# Minibinder mutations at the eL19 interface

The target is large ribosomal subunit protein eL19.

Target sequence: MTDLSAQKRLAADVLDVGKNRVWFNPERQGDIADAITREDVRELVDEGAIQAKDKKGNSRGRARERQKKRAYGHQKGAGSRKGKAGARQNSKEDWESRIRAQRTKLRELRDEGTLSSSQYRDLYDKAGGGEFDSVADLERYIDANHGDA

Starting binder: QMSLNDRLFNLEEEYFDLEDEAKKGGDKRRIKRELRRVNRELRKLRRKARAKGMAKQTEFAIQGIKEVVELYRAL

Backbone model:
């Protein structure tokens, strides 16, 4: 469940519309979650990831007399329970975790003095190219190839 | 003139310098301002990489943006 409330408020302000008129492209939610400035939001609007979708339809503020009568068992927390994202079912998220861990390790080794700046950049590029399956694989490569330099 | 990979690397190094400065108690307002600049540049590079179909560079820019945003929000 992605909380984009802050981004929706910012987008509403940028677009000069009510929050209910702000549309977020569901395939771009990661990009939207990372927006922190009005400029970030404007860029997303220019790309079509955020839009003002209400061309008219100003008559929906009138709440229809919905039947609140029979609310004793259903009006709270009866949310639906469907395909949640609690599982890491795609390899993209796994790849992101591996790359982040490898970058973190490379920074540690550079800061310790184990790697020169040149060695660090070389390994950074190789990790980004997918050459290592894990931090352990990266460390084995370093021991075999860059520990001598 | 600089390759997209070079620009991504340089921006990530700027991020690390800012992260270190934050750990040492640096000026939060200045650090946030620089993080906003780095974020804008990363977003430009993401857009350029995406338009060129450079999937790996697009992903690196996305990760850099996430790191910058996380630090920004923590300050």

All structures and binding outcomes here are computed predictions, not measurements.

## Mutant 1: E12M, E13Q, R73M

Problem: With the starting binder as the baseline, what do E12M, E13Q and R73M do?

Solution: Computed binding goes down, so the baseline stays. In the baseline, binder Glu12 and Glu13 form salt bridges with target Arg103 and Arg110, while binder Arg73 hydrogen-bonds to the target backbone. The mutant cannot be placed reliably, perhaps because those charge pairs are gone.

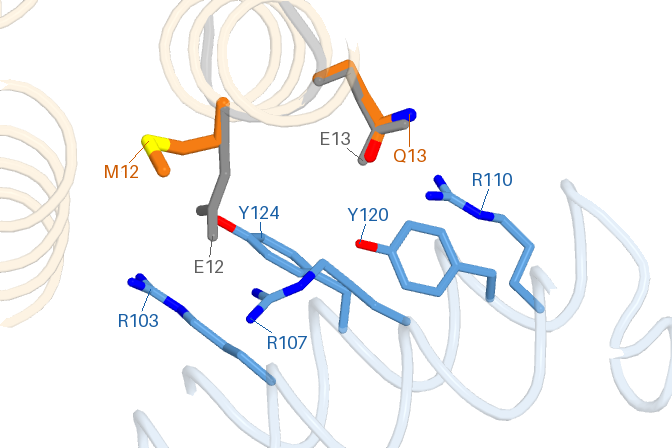
E12M and E13Q overlaid on the baseline pose, with old side chains gray, new ones orange, and target residues, including Arg103 and Arg110, blue. In every panel, a dashed line is a polar contact in that particular model; the description keeps to bonds found in a majority of the models.

## Mutant 2: F60Q, R73N

Problem: How do F60Q and R73N in helix 3 fare?

Solution: Predicted binding is essentially unchanged, and neither is kept. Binder Phe60 rests against target Trp95 and Gly128, whereas neither new residue holds a contact. The Phe60 ring and Arg73's backbone bonds seem dispensable in this baseline.

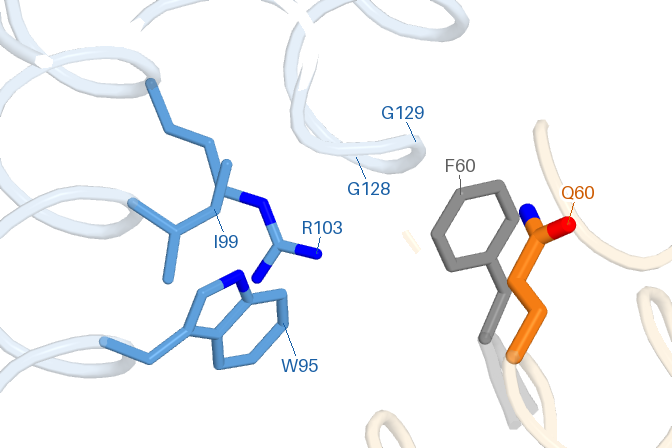
F60Q near target Trp95, Ile99 and Gly128.

## Mutant 3: E13S, R50M

Problem: What follows from E13S and R50M?

Solution: The pair gives a predicted loss. Neutral side chains cannot replace the salt bridges from binder Glu13 to target Arg110 and binder Arg50 to target Asp31. Either could matter, but the mutant's position is too uncertain to tell.

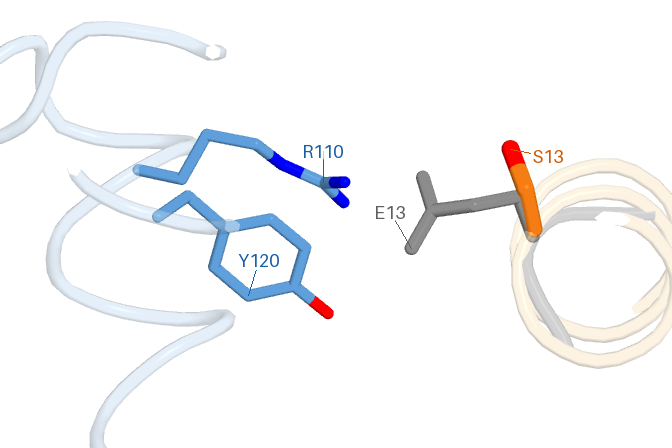
E13S overlaid on the baseline pose, beside target Arg110 and Tyr120.

## Mutant 4: E12M, N39K

Problem: What happens when E12M accompanies N39K?

Solution: They are predicted to impair binding, and no dependable pose emerges. In the baseline, binder Glu12 meets target Arg103 and Tyr124, and binder Asn39 hydrogen-bonds to target Asp40. E12M also appears in mutant 1, which casts suspicion on removing this acid.

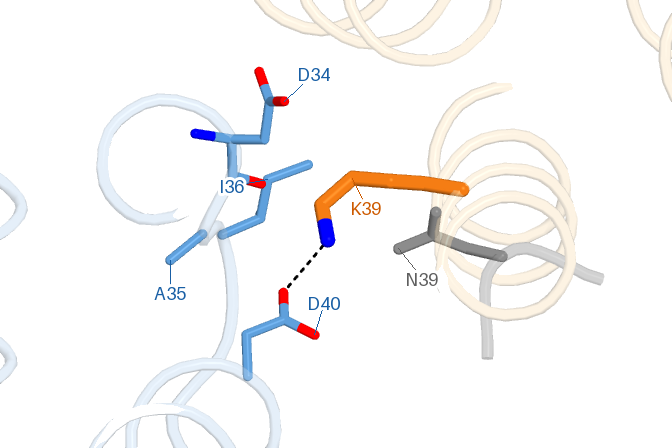
N39K near target Asp34, Ile36 and Asp40.

## Mutant 5: E13Q, Q63L, E67D

Problem: How does the binder respond to E13Q, Q63L and E67D?

Solution: The result is a large predicted gain, and this mutant becomes the baseline. Binder Gln63 only grazes target Glu96, but Leu63 packs against both that residue and target Trp95. Binder Asp67 forms a salt bridge with target Arg100, where the longer glutamate had no lasting partner. Binder Gln13 gives up the bridge to target Arg110 but keeps the hydrogen bond to Tyr120. Hydrophobic packing and charge pairing on helix 3 probably drive the gain, though no mutation is tested alone.

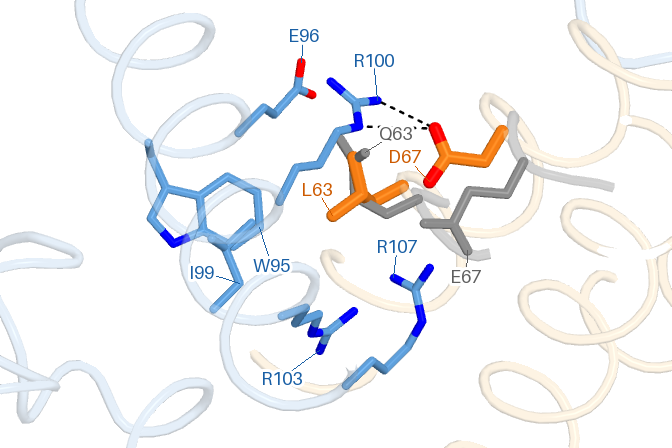
Q63L and E67D with target Trp95, Glu96 and Arg100.

## Mutant 6: F16D, E59F

Problem: What is the effect of F16D with E59F?

Solution: Computed binding drops sharply. Binder Phe16 lies against target Arg103, Arg107 and Tyr124. Asp16 pairs with target Arg107 and Arg110 but leaves Arg103 and Tyr124, while binder Phe59 gains packing on target Lys92 and Trp95. These additions apparently cannot replace the broad face of Phe16.

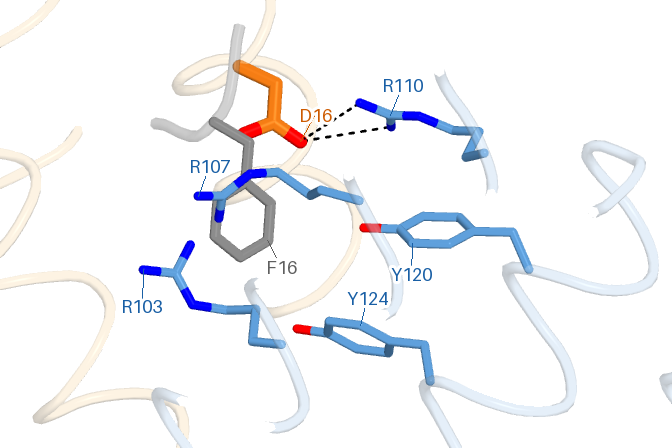
F16D among target Arg103, Arg107, Arg110 and Tyr124.

## Mutant 7: F60L, R73L

Problem: What comes of introducing leucines through F60L and R73L?

Solution: Computed binding goes up, and both mutations join the baseline. Binder Leu60 retains target Trp95 and Gly128 but loses the ring's contacts with Ile99 and Arg103. Binder Leu73 gives up the backbone bond to target Ala33, and binder Arg46 gains a salt bridge to target Asp34. A compact leucine may seat more easily beside the tryptophan, but the contacts do not clearly explain the gain.

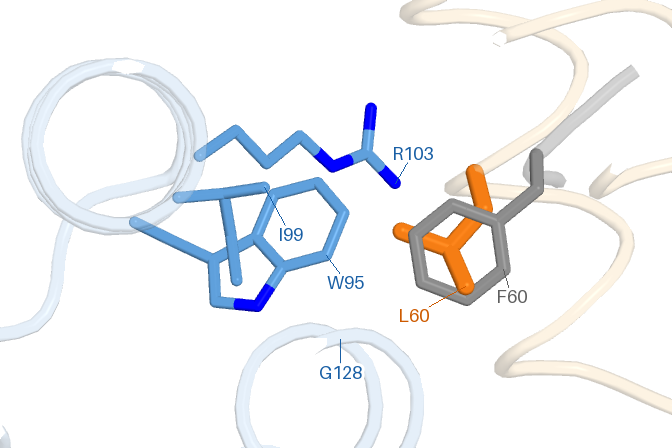
F60L beside target Trp95, Ile99, Arg103 and Gly128.

## Mutant 8: F16E, E59F

Problem: How do F16E and E59F compare with the baseline?

Solution: They bring a large predicted loss. Binder Glu16 pairs with target Arg107 and hydrogen-bonds to Tyr124, seemingly a poor trade for aromatic packing. Binder positions 59 and 60 also lose touch with target Trp95.

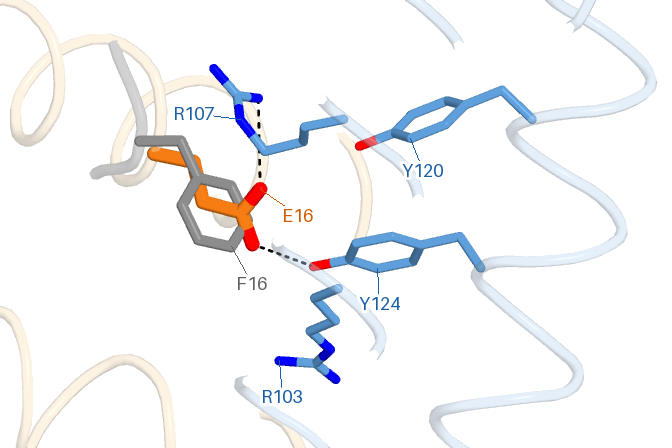
F16E with target Arg103, Arg107 and Tyr124.

## Mutant 9: D6Y, R36H, N39I

Problem: Which way do D6Y, R36H and N39I move predicted binding?

Solution: Predicted binding falls. Binder Tyr6 lacks the aspartate's salt bridge to target Arg121, and binder Ile39 cannot keep the hydrogen bond to target Asp40. The pose shifts, with binder position 36 moving from target Thr37 to a hydrogen bond with Asp31. The original polar contacts may help align the helices.

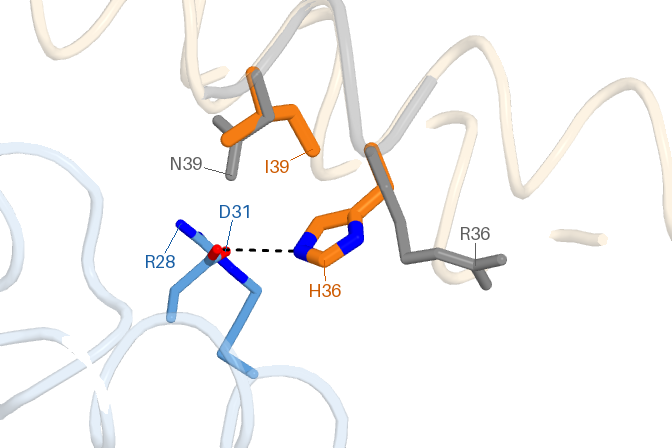
R36H and N39I near target Arg28 and Asp31, with the baseline overlaid on the new pose.

## Mutant 10: E12Q, D20E, L60Q

Problem: What do E12Q, D20E and L60Q do together?

Solution: They are predicted to impair binding severely, leaving the pose unresolved. Binder Gln12 lacks the charge that paired with target Arg103, and D20E lengthens the acid facing target Arg107. L60Q makes target Trp95's partner polar. Any of these could contribute.

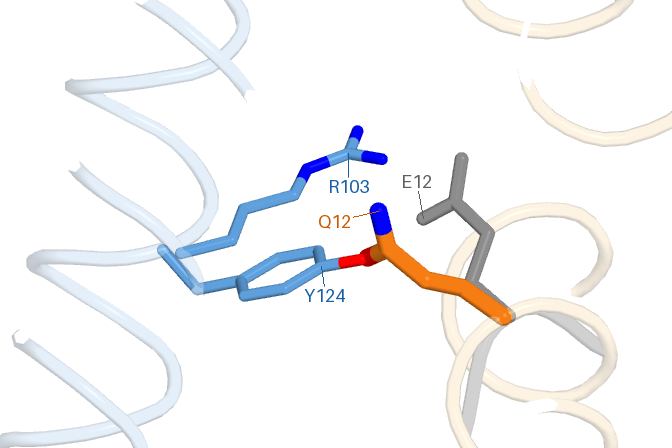
E12Q overlaid on the baseline pose, beside target Arg103 and Tyr124.

## Mutant 11: N39K, E59F, V69N

Problem: How does the combination of N39K, E59F and V69N fare?

Solution: A large predicted loss follows. Binder Lys39 turns the hydrogen bond with target Asp40 into a salt bridge, and binder Asn69 stays on target Ile36 while bonding to the Asp34 backbone. However, helix 3 loses packing on target Trp95 and Ile99, which likely outweighs these polar additions.

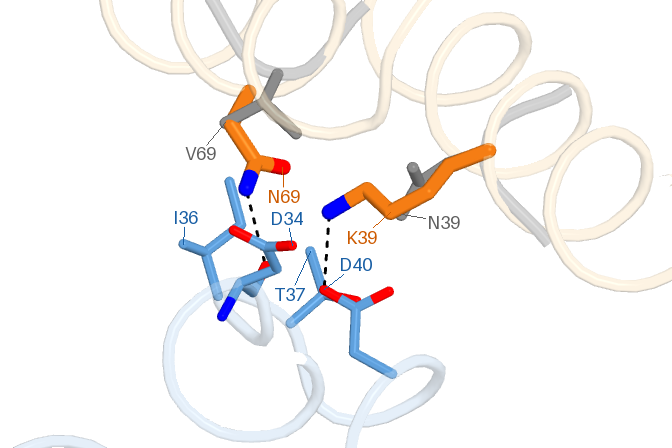
N39K and V69N with target Asp34, Ile36 and Asp40.

## Mutant 12: L60M, L63F

Problem: What results from the hydrophobic swaps L60M and L63F?

Solution: Computed binding goes down steeply. Binder Met60 keeps target Trp95 but loses Gly128, and binder Phe63 keeps target Glu96 but trades Ile99 for Arg100. Both remain nonpolar, so this patch appears sensitive to side-chain shape.

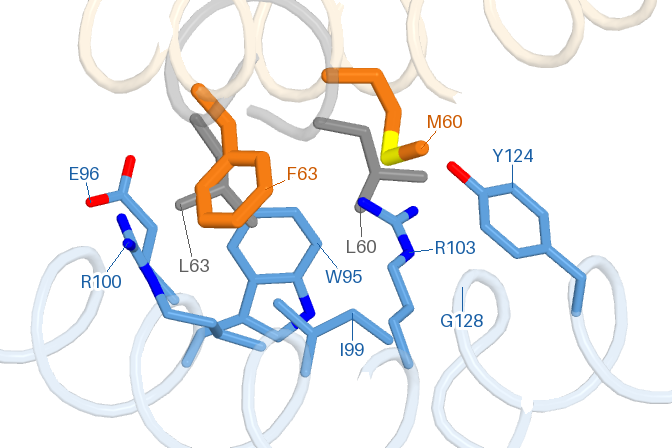
L60M and L63F near target Trp95, Ile99, Arg100 and Gly128.

## Mutant 13: F9Y, E12I

Problem: What happens with F9Y and E12I in helix 1?

Solution: The predicted loss is large, with no trustworthy placement. Binder Phe9 nestles against target Tyr120, Arg121 and Tyr124, where an added hydroxyl may fit poorly. Binder Ile12 also forfeits the salt bridge to target Arg103, so the effects cannot be separated.

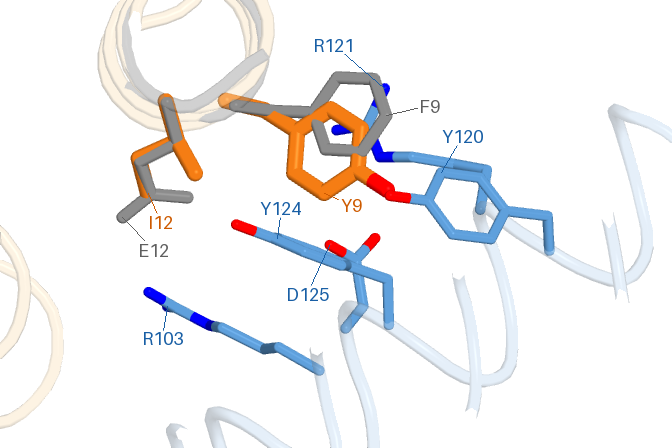
F9Y and E12I overlaid on the baseline pose, near target Arg103, Tyr120, Arg121 and Tyr124.

## Mutant 14: F16E, L63F

Problem: How does F16E fare alongside L63F?

Solution: Modelled binding is much weaker. Binder Phe63 adds target Trp95 and Arg100 to the leucine's contacts, but binder Glu16 keeps only target Arg107. Lost packing on target Arg103 and Tyr124 is a plausible cause.

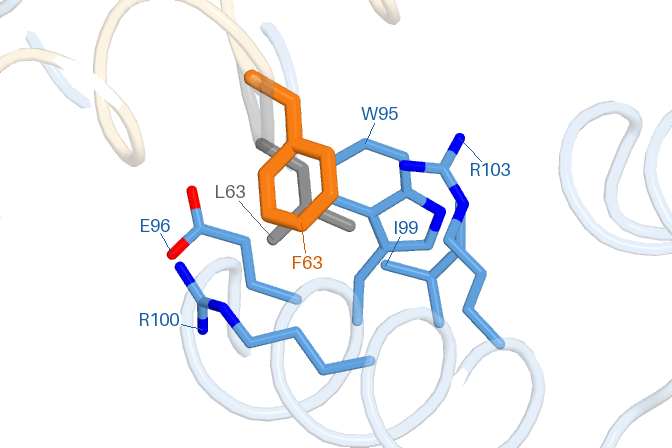
L63F among target Trp95, Glu96, Ile99 and Arg100.

## Mutant 15: F16E, L60M

Problem: What if F16E is paired with L60M?

Solution: Computed binding falls far below the baseline. Binder Met60 keeps the leucine's partners, target Trp95 and Gly128, although the pose shifts. Binder Glu16 makes polar bonds to target Arg107 and Tyr124 but leaves Arg103, again suggesting that the ring is hard to replace.

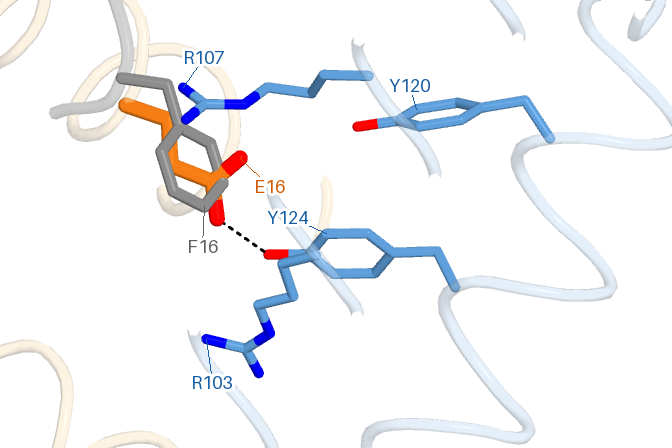
F16E beside target Arg103, Arg107 and Tyr124.

## Mutant 16: N39Q, K56T, L60M

Problem: What follows from N39Q, K56T and L60M?

Solution: The set is predicted to impair binding greatly. The binder shifts, and none of the new side chains holds a contact. Binder Lys56 was only peripheral, so losing Asn39's bond to target Asp40 and Leu60's packing on target Trp95 and Gly128 probably matters more.

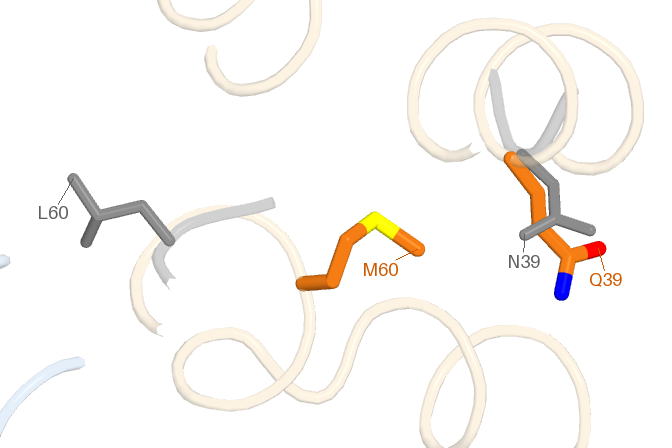
L60M and N39Q, with the baseline overlaid on the new pose and no target residue near enough to draw.

## Mutant 17: R46L, L60V, Y72R

Problem: How does the binder take R46L, L60V and Y72R?

Solution: It suffers a large predicted loss, and its position becomes uncertain. R46L removes salt bridges to target Asp31 and Asp34, L60V shortens the side chain against target Trp95, and Y72R puts a charge where a ring covered target Ile36. Each could play a part.

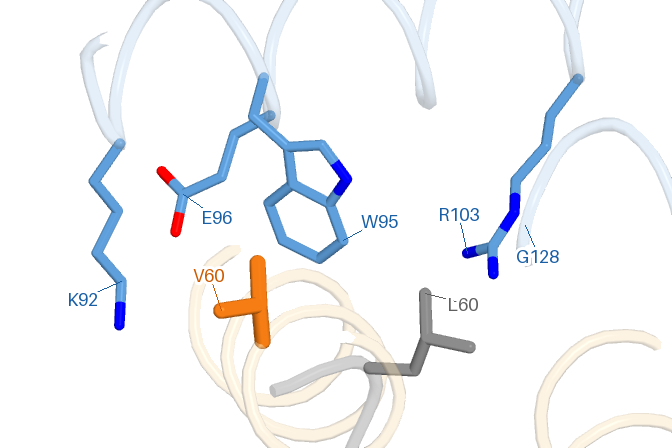
L60V overlaid on the baseline pose, near target Trp95 and Gly128.

## Mutant 18: Q13E, D20E, E59F

Problem: What do Q13E, D20E and E59F produce?

Solution: Computed binding declines heavily. Binder Glu13 adds salt bridges to target Arg107 and Arg110, but binder position 20 leaves Arg107 for the like-charged target Asp111. In the shifted pose, binder Phe59 misses target Trp95, and binder Glu12 and Phe16 stop packing on target Tyr124. Repulsion and lost packing may outweigh the new bridges.

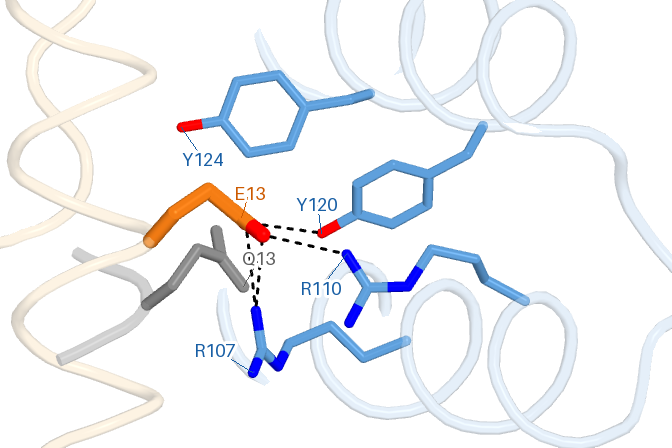
Q13E with target Arg107, Arg110 and Tyr120.

## Mutant 19: D6W, R40W

Problem: What comes of introducing tryptophans through D6W and R40W?

Solution: The predicted loss is large, and no reliable complex emerges. Binder Asp6 and Arg40 pair with target Arg121 and Glu39 in the baseline. Tryptophan cannot form either salt bridge, and its bulk may also interfere.

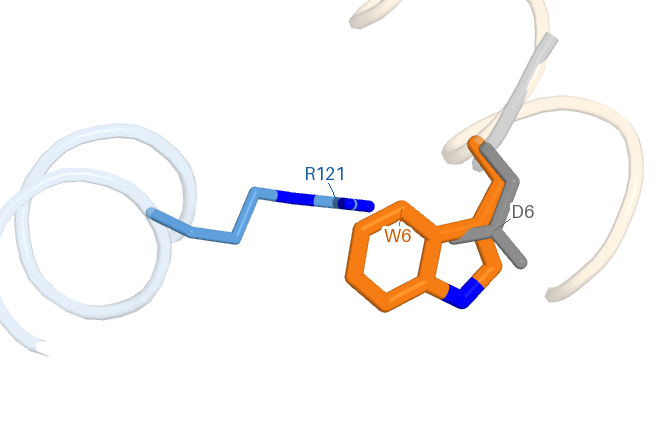
D6W overlaid on the baseline pose, beside target Arg121.

## What eL19 wants from a binder

The best design is mutant 7, which carries E13Q, F60L, Q63L, E67D and R73L. It has a confidently modelled interface and a large predicted gain over the start.

Final binder: QMSLNDRLFNLEQEYFDLEDEAKKGGDKRRIKRELRRVNRELRKLRRKARAKGMAKQTELAILGIKDVVELYLAL

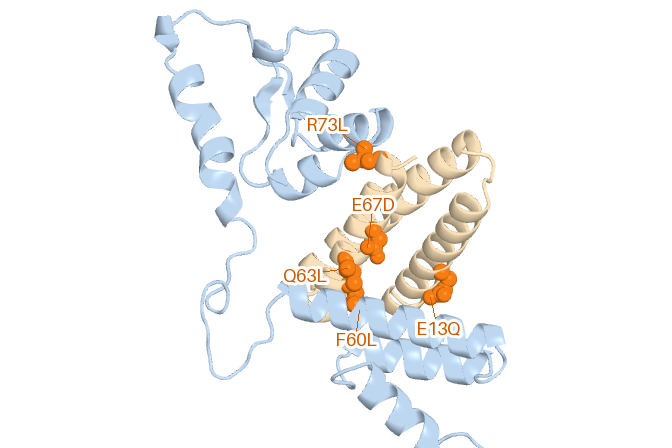
The final complex, with the target pale blue, the binder pale orange and side chains that differ from the start as orange spheres.

On binder helix 1, the predictions favor aromatic Phe9 and Phe16 against target Tyr124 and nearby arginines. Acids at binder positions 6, 12 and 20 pair with target Arg121, Arg103 and Arg107, while neutral binder Gln13 suffices to bond with target Tyr120.

On helix 2, they favor Asn39 and arginines at 40, 43, 46 and 47, facing the target's acidic stretch from Asp31 to Glu47. On helix 3, they favor leucines at 60 and 63 against target Trp95 and Ile99. Binder Lys66 and Asp67 pair with target Glu96 and Arg100, and binder Val69 and Tyr72 cover target Ile36.

Because the mutations come in groups, each preference is an inference. The predictions argue against acids at binder position 16, neutral residues at 12, phenylalanine at 59 or 63, methionine at 60, and new salt bridges bought at the cost of packing.